A cysteine on the flank of a helix, where it meets a pair of strands, marks this site on a SnoaL-like domain-containing protein from Streptomyces. Valines and a leucine extend the nonpolar patch around it, and charged side chains line the rim. The binder is an antibody Fv. The structures and binding effects described here may be plausible, but all are computed predictions and none is measured.

Target sequence: MNGTSASTAFPAEAPSSRDLVEVVLGDCSAPDADAVFHLLGDHFDSDRGEAVPHGNEGPRPAAWTGNFLVEHAPAEVSGVALAGTVTADLQGCPVAVERLCRTLDAAFAVEKVGTVAGDQEVEVQLRLTNP

Starting Fv: VH: QVELVQSGAEVKKPGESLKISCKGSGYTRKDPLVGWVRQAPGKGLEWMGEIDPRNSKTEYSPSFQGQVTISADKSISTAYLQWSSLKASDTAMYYCARSRLFTPGLLYWGQGTLVTVSS VL: DIALTQPASVSGSPGQSITISCTGTSSDFGGEIKYSWYQQHPGKAPKLMIYEDSKRASGVSNRFSGSKSGNTASLTISGLQAEDEADYYCSSQMFFTPYIVFGGGTKLTVL

Structure prediction before any mutation:
């Protein structure tokens, strides 16, 4: 079981990074985090195929990070079962984050916890539960 | 099917309080938000704010922040719009409407509640 | 502070096509602004006709179509019928904000 806290900050202003969304999952079990990332990986290219352990051997982080290339909104999205609640933090350019929000909303029951908008980025926090 | 039923028309005097209701039925998990829209006589539509009854989070239009209170009681599928002290300018038709979290648009509307405030 | 400008009134004859414009003050650089259109007959609640710029709501006739170019949204009604006589409101909402802004409304008269 591997989590990664490797920095996945989007390159600011880079044209190729416009579709990248950083996803941080927290307040959830590892199997639930894996289920969410597997669903997203079915639709988007990502760095999740490369599990990277943390260099620290302390307590395991309760957060999982993945970066996804969200170039379009999928036509169909099948839900996946969750044992509990998953908190998802999404950060990237607004259109890419919108596409990801729509994807998650199609797959799960979703509550919006908060939104922080910057000049060229948005950060959205969602709570995911079974549909 | 979603149905929204609002409380009946109200005739009030300035300074009185008022709480009107919007009861939903025909549940759907994808239409969680309840919004309120004002229409003064002969005037256009104004979005006042919304609530997510699942967590009681509210959002208000800047024009209505501090002027009204939006609340909900999830156990009876009812949202509320409330004034602590009515003004004559609050005379209007008030609609509730439901929407999806990430789909812009007010999909289902209540029948409206006419509030008349006069001395 | 976004404002939406609509003509106060438009008119047309049965069978004609008419277009109602709705112009905002902000450019839409990535499709973040979504426009909707509502029909309201006298004494009735508004009815959603078009959402997300061009999608028809369930049960809405294909005589109604929506489009967006720049910061202007358009509602087109083809094959105009007497029952289309109503007030029409556009609205805008940025995807990530809860705030909805309505236009001032357009009275459609069918002559």
């Amino acid at each position: 079981m591997n989590g990664t806290s490797a920095s996945t900050a989007f390159p600011a202003e880079a044209p190729s990074s416009r579709d990248l969304v950083e996803v941080v999952l927290g307040d959830c079990s590892a199997p639930d985090a894996d289920a969410v990332f597997h669903l997203l990986g079915d639709h988007f290219d990502s760095d999740r195929g490369e599990a990277v352990p943390h260099g620290n051997e302390g307590p395991r982080p309760a957060a999982w990070t993945g970066n996804f290339l969200v170039e379009h909104a999928p036509a169909e999205v099948s839900g996946v079962a969750l044992a509990g609640t998953v908190t998802a933090d999404l950060q990237g350019c607004p259109v890419a984050v919108e596409r990801l929000c729509r994807t998650l909303d199609a797959a799960f029951a979703v509550e919006k916890v908060g939104t922080v908008a910057g000049d060229q980025e948005v950060e959205v926090q969602l709570r995911l539960t079974n549909p | 099917q979603v149905e929204l039923v609002q409380s009946g028309a109200e005739v009030k005097k300035p300074g009185e309080s008022l709480k009107i209701s919007c009861k939903g039925s025909g549940y759907t998990r994808k239409d969680p938000l309840v919004g309120w829209v004002r229409q003064a006589p002969g005037k256009g539509l104004e979005w006042m704010g919304e609530i997510d009854p699942r967590n009681s989070k509210t959002e208000y239009s800047p024009s209505f922040q501090g002027q009204v209170t939006i609340s909900a009681d999830k156990s009876i599928s009812t949202a509320y719009l409330q004034w602590s002290s009515l003004k004559a300018s609050d005379t209007a038709m008030y609609y509730c409407a439901r929407s999806r979290l990430f789909t812009p648009g007010l999909l289902y509307w209540g029948q409206g509640t006419l509030v008349t405030v006069s001395s | 502070d976004i404002a939406l400008t609509q003509p106060a009134s438009v008119s047309g004859s049965p069978g004609q096509s008419i277009t109602i414009s709705c112009t905002g003050t902000s450019s839409d650089f990535g499709g973040e602004i979504k426009y909707s259109w509502y029909q309201q007959h006298p004494g009735k609640a508004p009815k959603l006709m078009i959402y997300e710029d061009s999608k028809r709501a369930s049960g809405v006739s294909n005589r109604f179509s929506g489009s967006k170019s720049g910061n202007t949204a358009s509602l087109t009604i083809s094959g105009l019928q007497a029952e289309d006589e109503a007030d029409y409101y556009c609205s805008s909402q940025m995807f990530f904000t809860p705030y909805i802004v309505f236009g001032g409304g357009t009275k459609l008269t069918v002559l």

Numbering runs sequentially along each chain. Each design mutates the baseline, the best variant so far, and is compared with it.

## Design 1: VL M94G

VL M94 lies in CDR-L3 and has no lasting contact with the target. The binder is altered by M94G, and its predicted grip stays about as it was.

Glycine makes no steady contact either. Elsewhere, VL E32 leaves target P94, VL F96 loses its backbone hydrogen bond to target K112, and VL K55 moves away from the like charge of target R102. These shifts may be minor or may offset one another. The baseline keeps methionine.

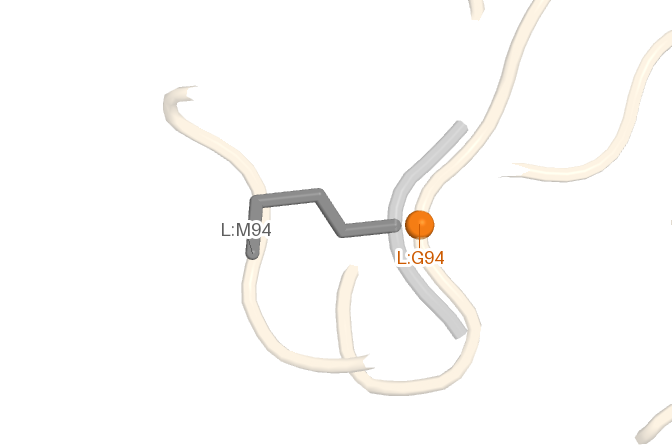
VL M94G, with the old side chain gray and the new one orange; target residues are blue in close-ups, but none is near enough to appear here. Only one of the repeated predictions is pictured each time, with dashes for its possible hydrogen bonds; the text follows the consensus of the predictions, so the two can differ.

## Design 2: VH L101Q

VH L101, in CDR-H3, rests against the target strand at V110, E111 and K112. In the model, L101Q appears to be roughly neutral.

Glutamine still lies against E111 and K112 and hydrogen bonds to the backbone of V110 and K112. VH R29 also gains a bond to the backbone of target F108, and VH F102 reaches target K112. The new bonds may only repay the cost of taking an amide out of water. Leucine stays.

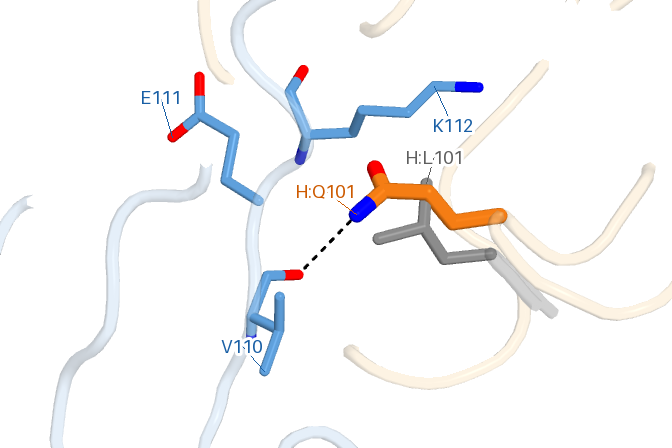
VH L101Q beside target V110, E111 and K112.

## Design 3: VH K57L

VH K57, in CDR-H2, donates a hydrogen bond to the backbone of target V113. For the complex, K57L is predicted to be an affinity-enhancing change.

Leucine gives up that bond and only grazes target K112 and V113, so the contacts do not explain the gain. Possibly an uncharged side chain is easier to accommodate at this edge of the interface. K57L joins the baseline.

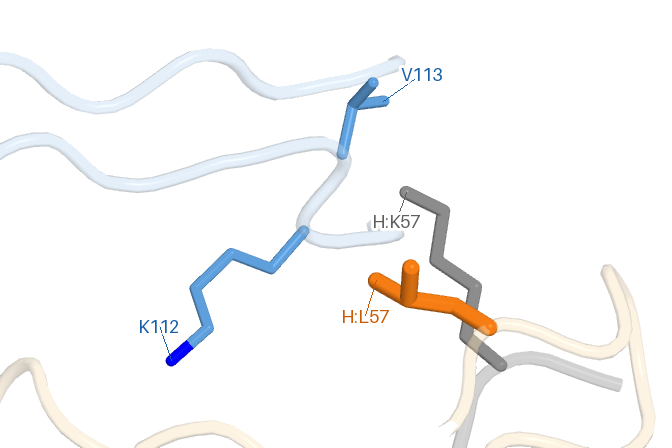
VH K57L with target K112 and V113.

## Design 4: VH L101Y

This mutation puts an aromatic ring in place of the CDR-H3 leucine that lies along target V110, E111 and K112. Once L101Y is introduced, the modelled interaction weakens greatly.

The binder cannot be placed reliably, so there are no new contacts to interpret. Since glutamine is tolerated here, the bulk and rigidity of tyrosine are likelier causes than its polarity. The mutation is dropped.

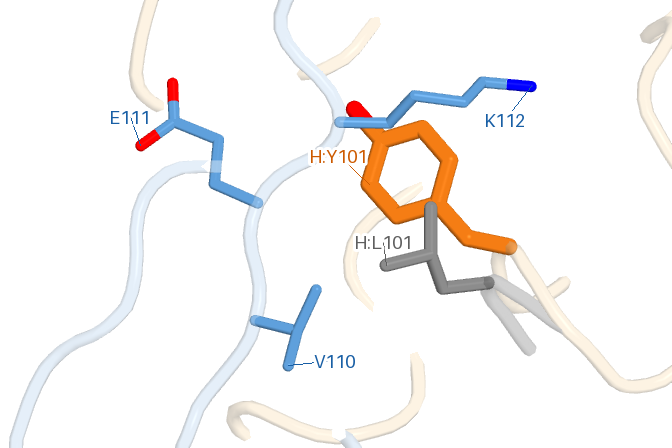
VH L101Y with target V110, E111 and K112.

## Design 5: VH F102E

VH F102, in CDR-H3, spans the target's helix and strands, touching C101, D105, V110 and L126. With F102E, predicted binding suffers.

The binder docks differently, and the glutamate finds no stable partner. A carboxylate is probably a poor substitute for a ring on this largely nonpolar patch, especially next to the acidic target D105. The baseline keeps phenylalanine.

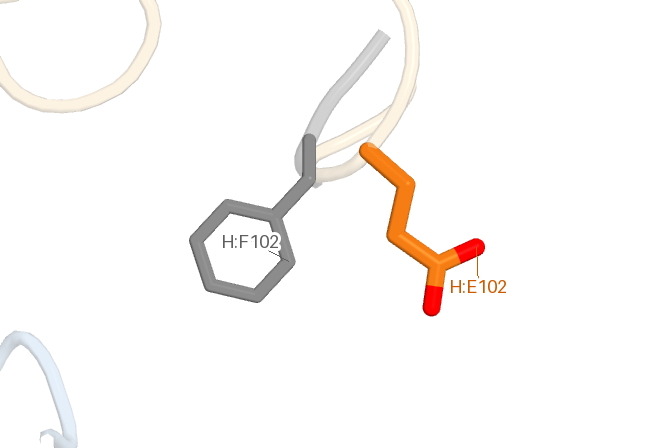
VH F102E, with the old binder overlaid on the new pose and no target residue near enough to draw.

## Design 6: VH K30R

VH K30, in CDR-H1, hydrogen bonds to the backbone of target D105 on the helix. K30R alters the binder but leaves its computed hold about the same.

Arginine keeps the positive charge and makes no persistent contact. That the bond can go at so little cost suggests it contributes little, as is common for polar contacts that compete with water. Lysine is retained.

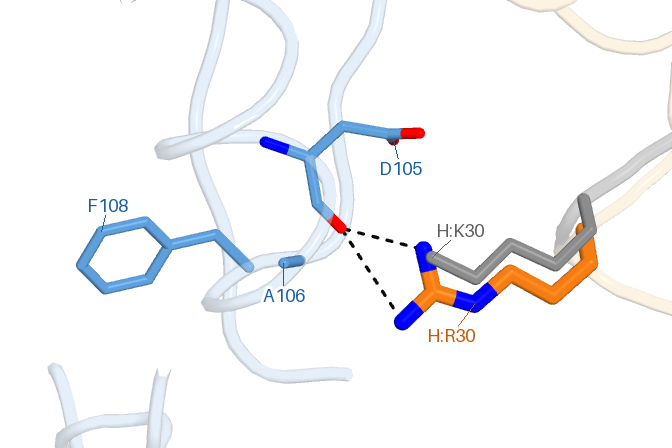
VH K30R near target D105, A106 and F108.

## Design 7: VH N55Q

VH N55, in CDR-H2, forms a hydrogen bond with target E111. According to the prediction, N55Q appears to compromise binding.

Glutamine bonds to E111 too, so no lost contact accounts for the result. Its extra methylene may mean more strain, or more lost flexibility, in reaching the same partner. Asparagine stays.

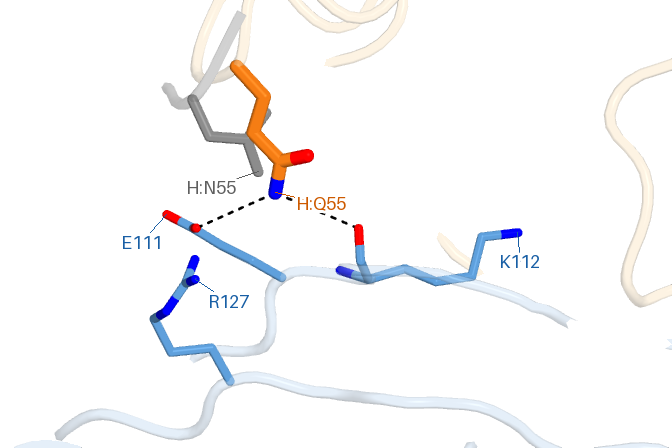
VH N55Q with target E111, K112 and R127.

## Design 8: VH R29Y

VH R29, in CDR-H1, leans on the target's terminal residue, P131, and hydrogen bonds to its backbone. In the modelled complex, R29Y is an affinity-enhancing change.

Tyrosine loses the hydrogen bond but stays against P131 and also meets target A109. A flat ring plausibly covers these small nonpolar side chains better than a flexible, charged arginine does. R29Y is carried forward alongside K57L.

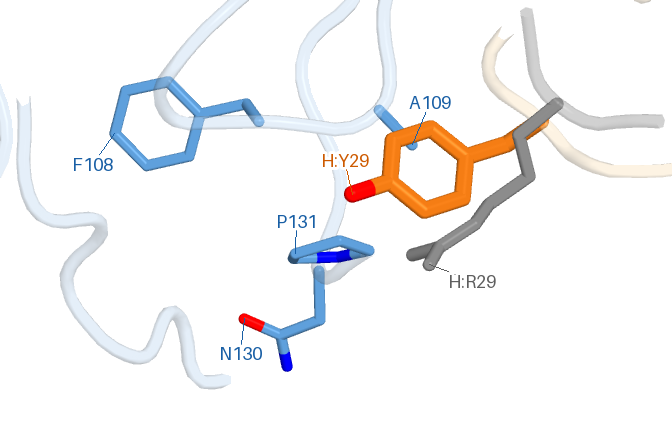
VH R29Y among target F108, A109, N130 and P131.

## Design 9: VH L57D

The leucine now at VH 57 in CDR-H2 only brushes target K112. Once L57D is introduced, the interaction is predicted to weaken.

Aspartate has the same glancing contact and forms no salt bridge with K112, despite their opposite charges. Leucine has now outranked both a basic and an acidic residue, which suggests that a charge here costs more in lost hydration than it earns. The baseline keeps leucine.

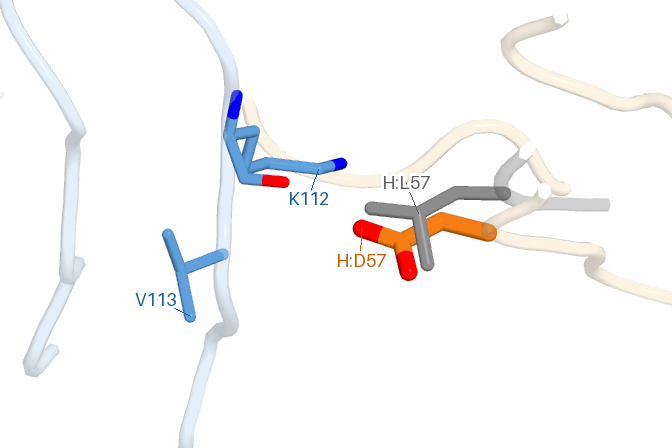
VH L57D with target K112 and V113.

## Design 10: VH D52Y

VH D52, in CDR-H2, sits just within reach of target E111. In the case of D52Y, computed binding suffers severely.

No trustworthy arrangement of the complex emerges, and the faint original contact does not explain so large a loss. Tyrosine may crowd the target strand, or aspartate may help shape the loop that presents VH R54 and N55. The mutation is not kept.

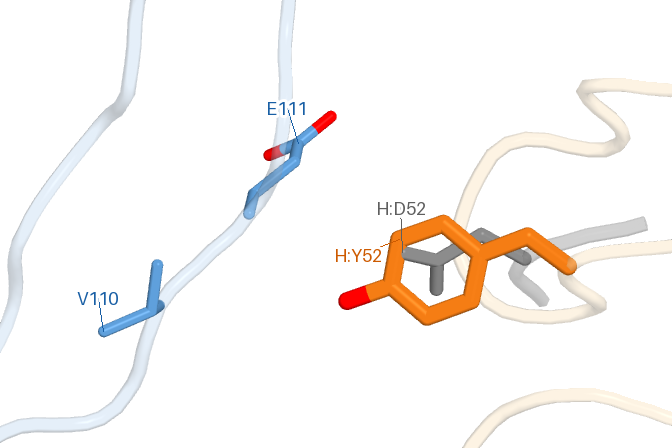
VH D52Y next to target V110 and E111.

## Design 11: VH F102R

The ring of VH F102 covers target C101, D105, V110 and L126 in the baseline. The binder is altered by F102R, and its predicted grip is greatly loosened.

The variant has no dependable docked position. Arginine could in principle pair with target D105, but charges of both signs now fare poorly here. The likely requirement is a nonpolar surface against the cysteine and leucine. Phenylalanine remains.

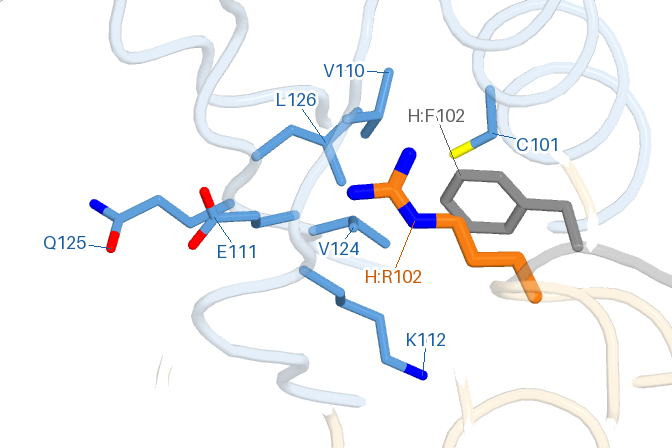
VH F102R overlaid on the earlier design's pose, with target residues including C101, V110, V124 and L126.

## Design 12: VH L101Y

VH L101 still contacts target V110, E111 and K112 in the baseline that includes VH R29Y. Per the model, L101Y in this background appears to compromise binding severely.

This time the tyrosine can be placed: it touches E111 and K112 but misses V110. Leucine and glutamine both engage V110, in different ways, so the ring may be too large to settle along the strand as they do. Leucine stays.

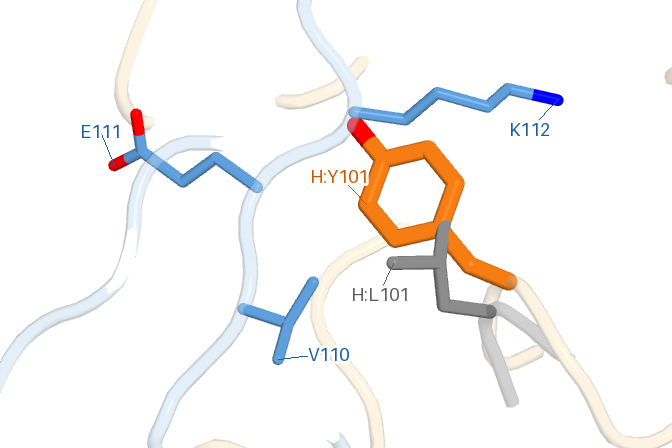
VH L101Y shown against target V110, E111 and K112.

## Design 13: VL K34Y

VL K34, in CDR-L1, forms a salt bridge with E98 on the target helix. For the complex, K34Y is computed to be an affinity-enhancing change.

Tyrosine lies against E98 and hydrogen bonds to both it and target R102, while VL K55 no longer sits near the like charge of R102. E98 and R102 carry opposite charges one helical turn apart. A neutral hydroxyl that can donate and accept hydrogen bonds probably suits the pair better than lysine, which attracts one and repels the other. K34Y enters the baseline.

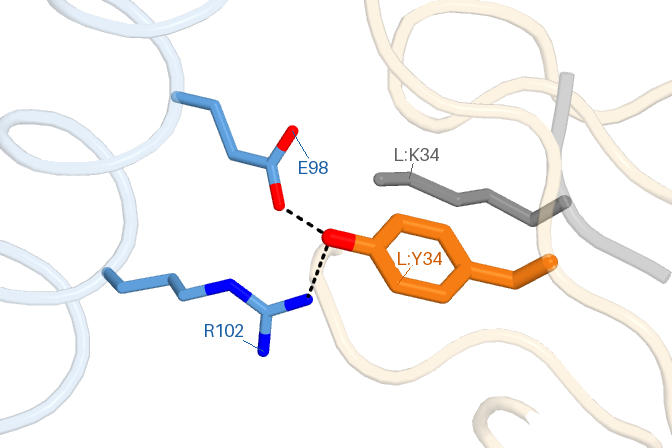
VL K34Y with target E98 and R102.

## Design 14: VH F102W

VH F102 now touches target C101, D105 and L126, and its backbone hydrogen bonds to target R102. Once F102W is introduced, the modelled interaction weakens.

Tryptophan covers C101, D105 and L126 and extends to target V110 and K112, but the backbone bond is gone. The larger ring may push CDR-H3 out of its preferred position, so that wider contact comes with a poorer fit. The baseline is unchanged.

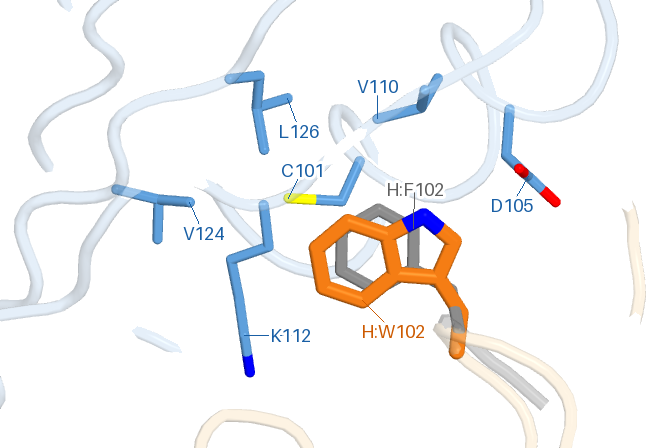
VH F102W among target C101, D105, V110, K112, V124 and L126.

## Design 15: VL E32P

VL E32, in CDR-L1, makes only marginal contact with target E98. With E32P, predicted binding is essentially unaffected.

Proline rests against E98, while VL K55 returns to the vicinity of target R102. A small packing gain may be cancelled by that repulsion, or the position may simply matter little. Glutamate is retained.

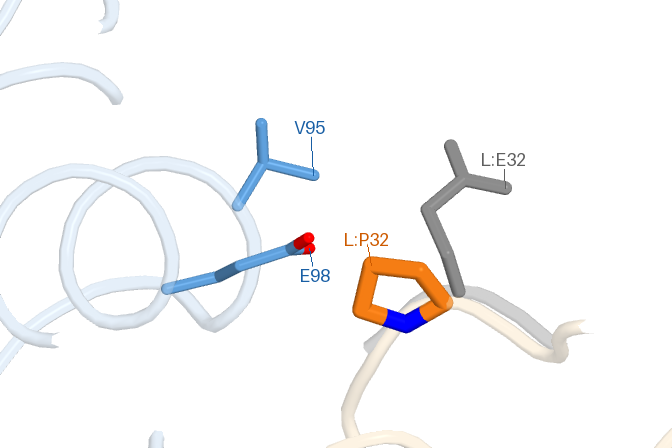
VL E32P near target V95 and E98.

## Design 16: VH F102P

VH F102 offers its ring to target C101, D105 and L126 and its backbone to target R102. The binder is altered by F102P, and its expected hold becomes far looser.

Proline keeps only the D105 contact. VH L101 comes away from target V110 and E111, and VH R54 loses its bond to the V110 backbone; a new contact between VL F29 and target A117 does not compensate. Besides removing the ring, proline probably distorts CDR-H3 and unsettles its neighbours. The mutation is dropped.

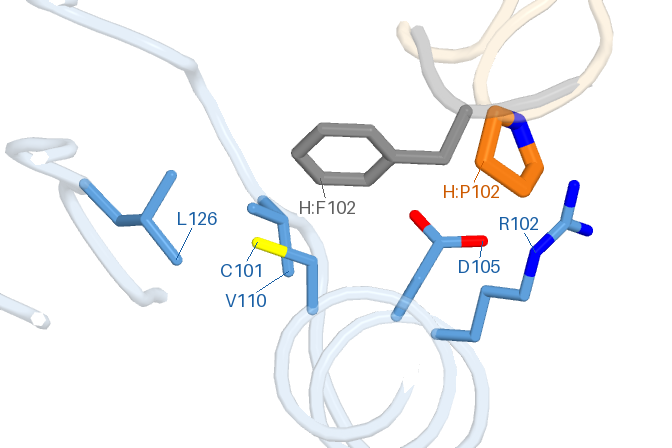
VH F102P with target C101, R102, D105, V110 and L126.

## The best design and what the target wants

The best variant overall is design 13, VH R29Y + VH K57L + VL K34Y, which is predicted to bind far better than the start and has a confidently modelled interface.

Final Fv: VH: QVELVQSGAEVKKPGESLKISCKGSGYTYKDPLVGWVRQAPGKGLEWMGEIDPRNSLTEYSPSFQGQVTISADKSISTAYLQWSSLKASDTAMYYCARSRLFTPGLLYWGQGTLVTVSS VL: DIALTQPASVSGSPGQSITISCTGTSSDFGGEIYYSWYQQHPGKAPKLMIYEDSKRASGVSNRFSGSKSGNTASLTISGLQAEDEADYYCSSQMFFTPYIVFGGGTKLTVL

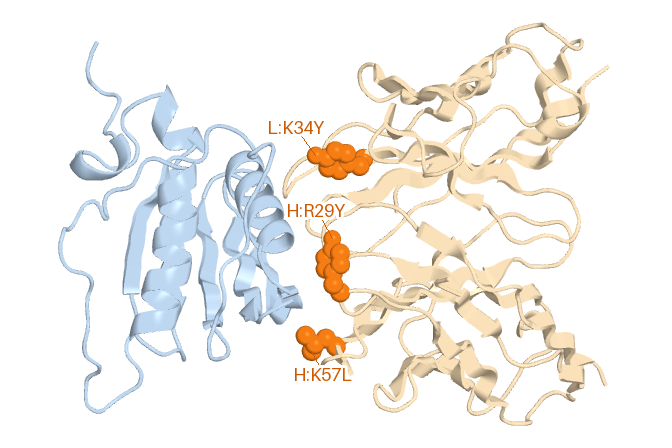
The final complex, with the target pale blue, the binder pale orange and the side chains that differ from the start as orange spheres.

At the centre, the predictions favor phenylalanine at VH 102, against target C101, D105 and L126, and a medium-sized, flexible side chain at VH 101, leucine or glutamine, along target V110 to K112. In CDR-H2 they favor the short residues VH D52 and N55 near target E111, even though D52 shares its charge.

Around the rim, they favor uncharged side chains in place of several basic ones: tyrosine at VH 29 against target P131, leucine at VH 57, and tyrosine at VL 34 between target E98 and R102. VL F95 and F96 cover the helix, with F96 also reaching target V122 and V124. VL E52 pairs with target R102, and VH R54 bonds to the backbone of target V110. These residues are never mutated, so their importance is inferred from contacts alone. VH 30, VL 32 and VL 94 each tolerate the substitution tried.

The predictions disfavor a charge, proline or larger ring at VH 102, tyrosine at VH 101 or VH 52, a longer amide at VH 55, and a charge of either sign at VH 57.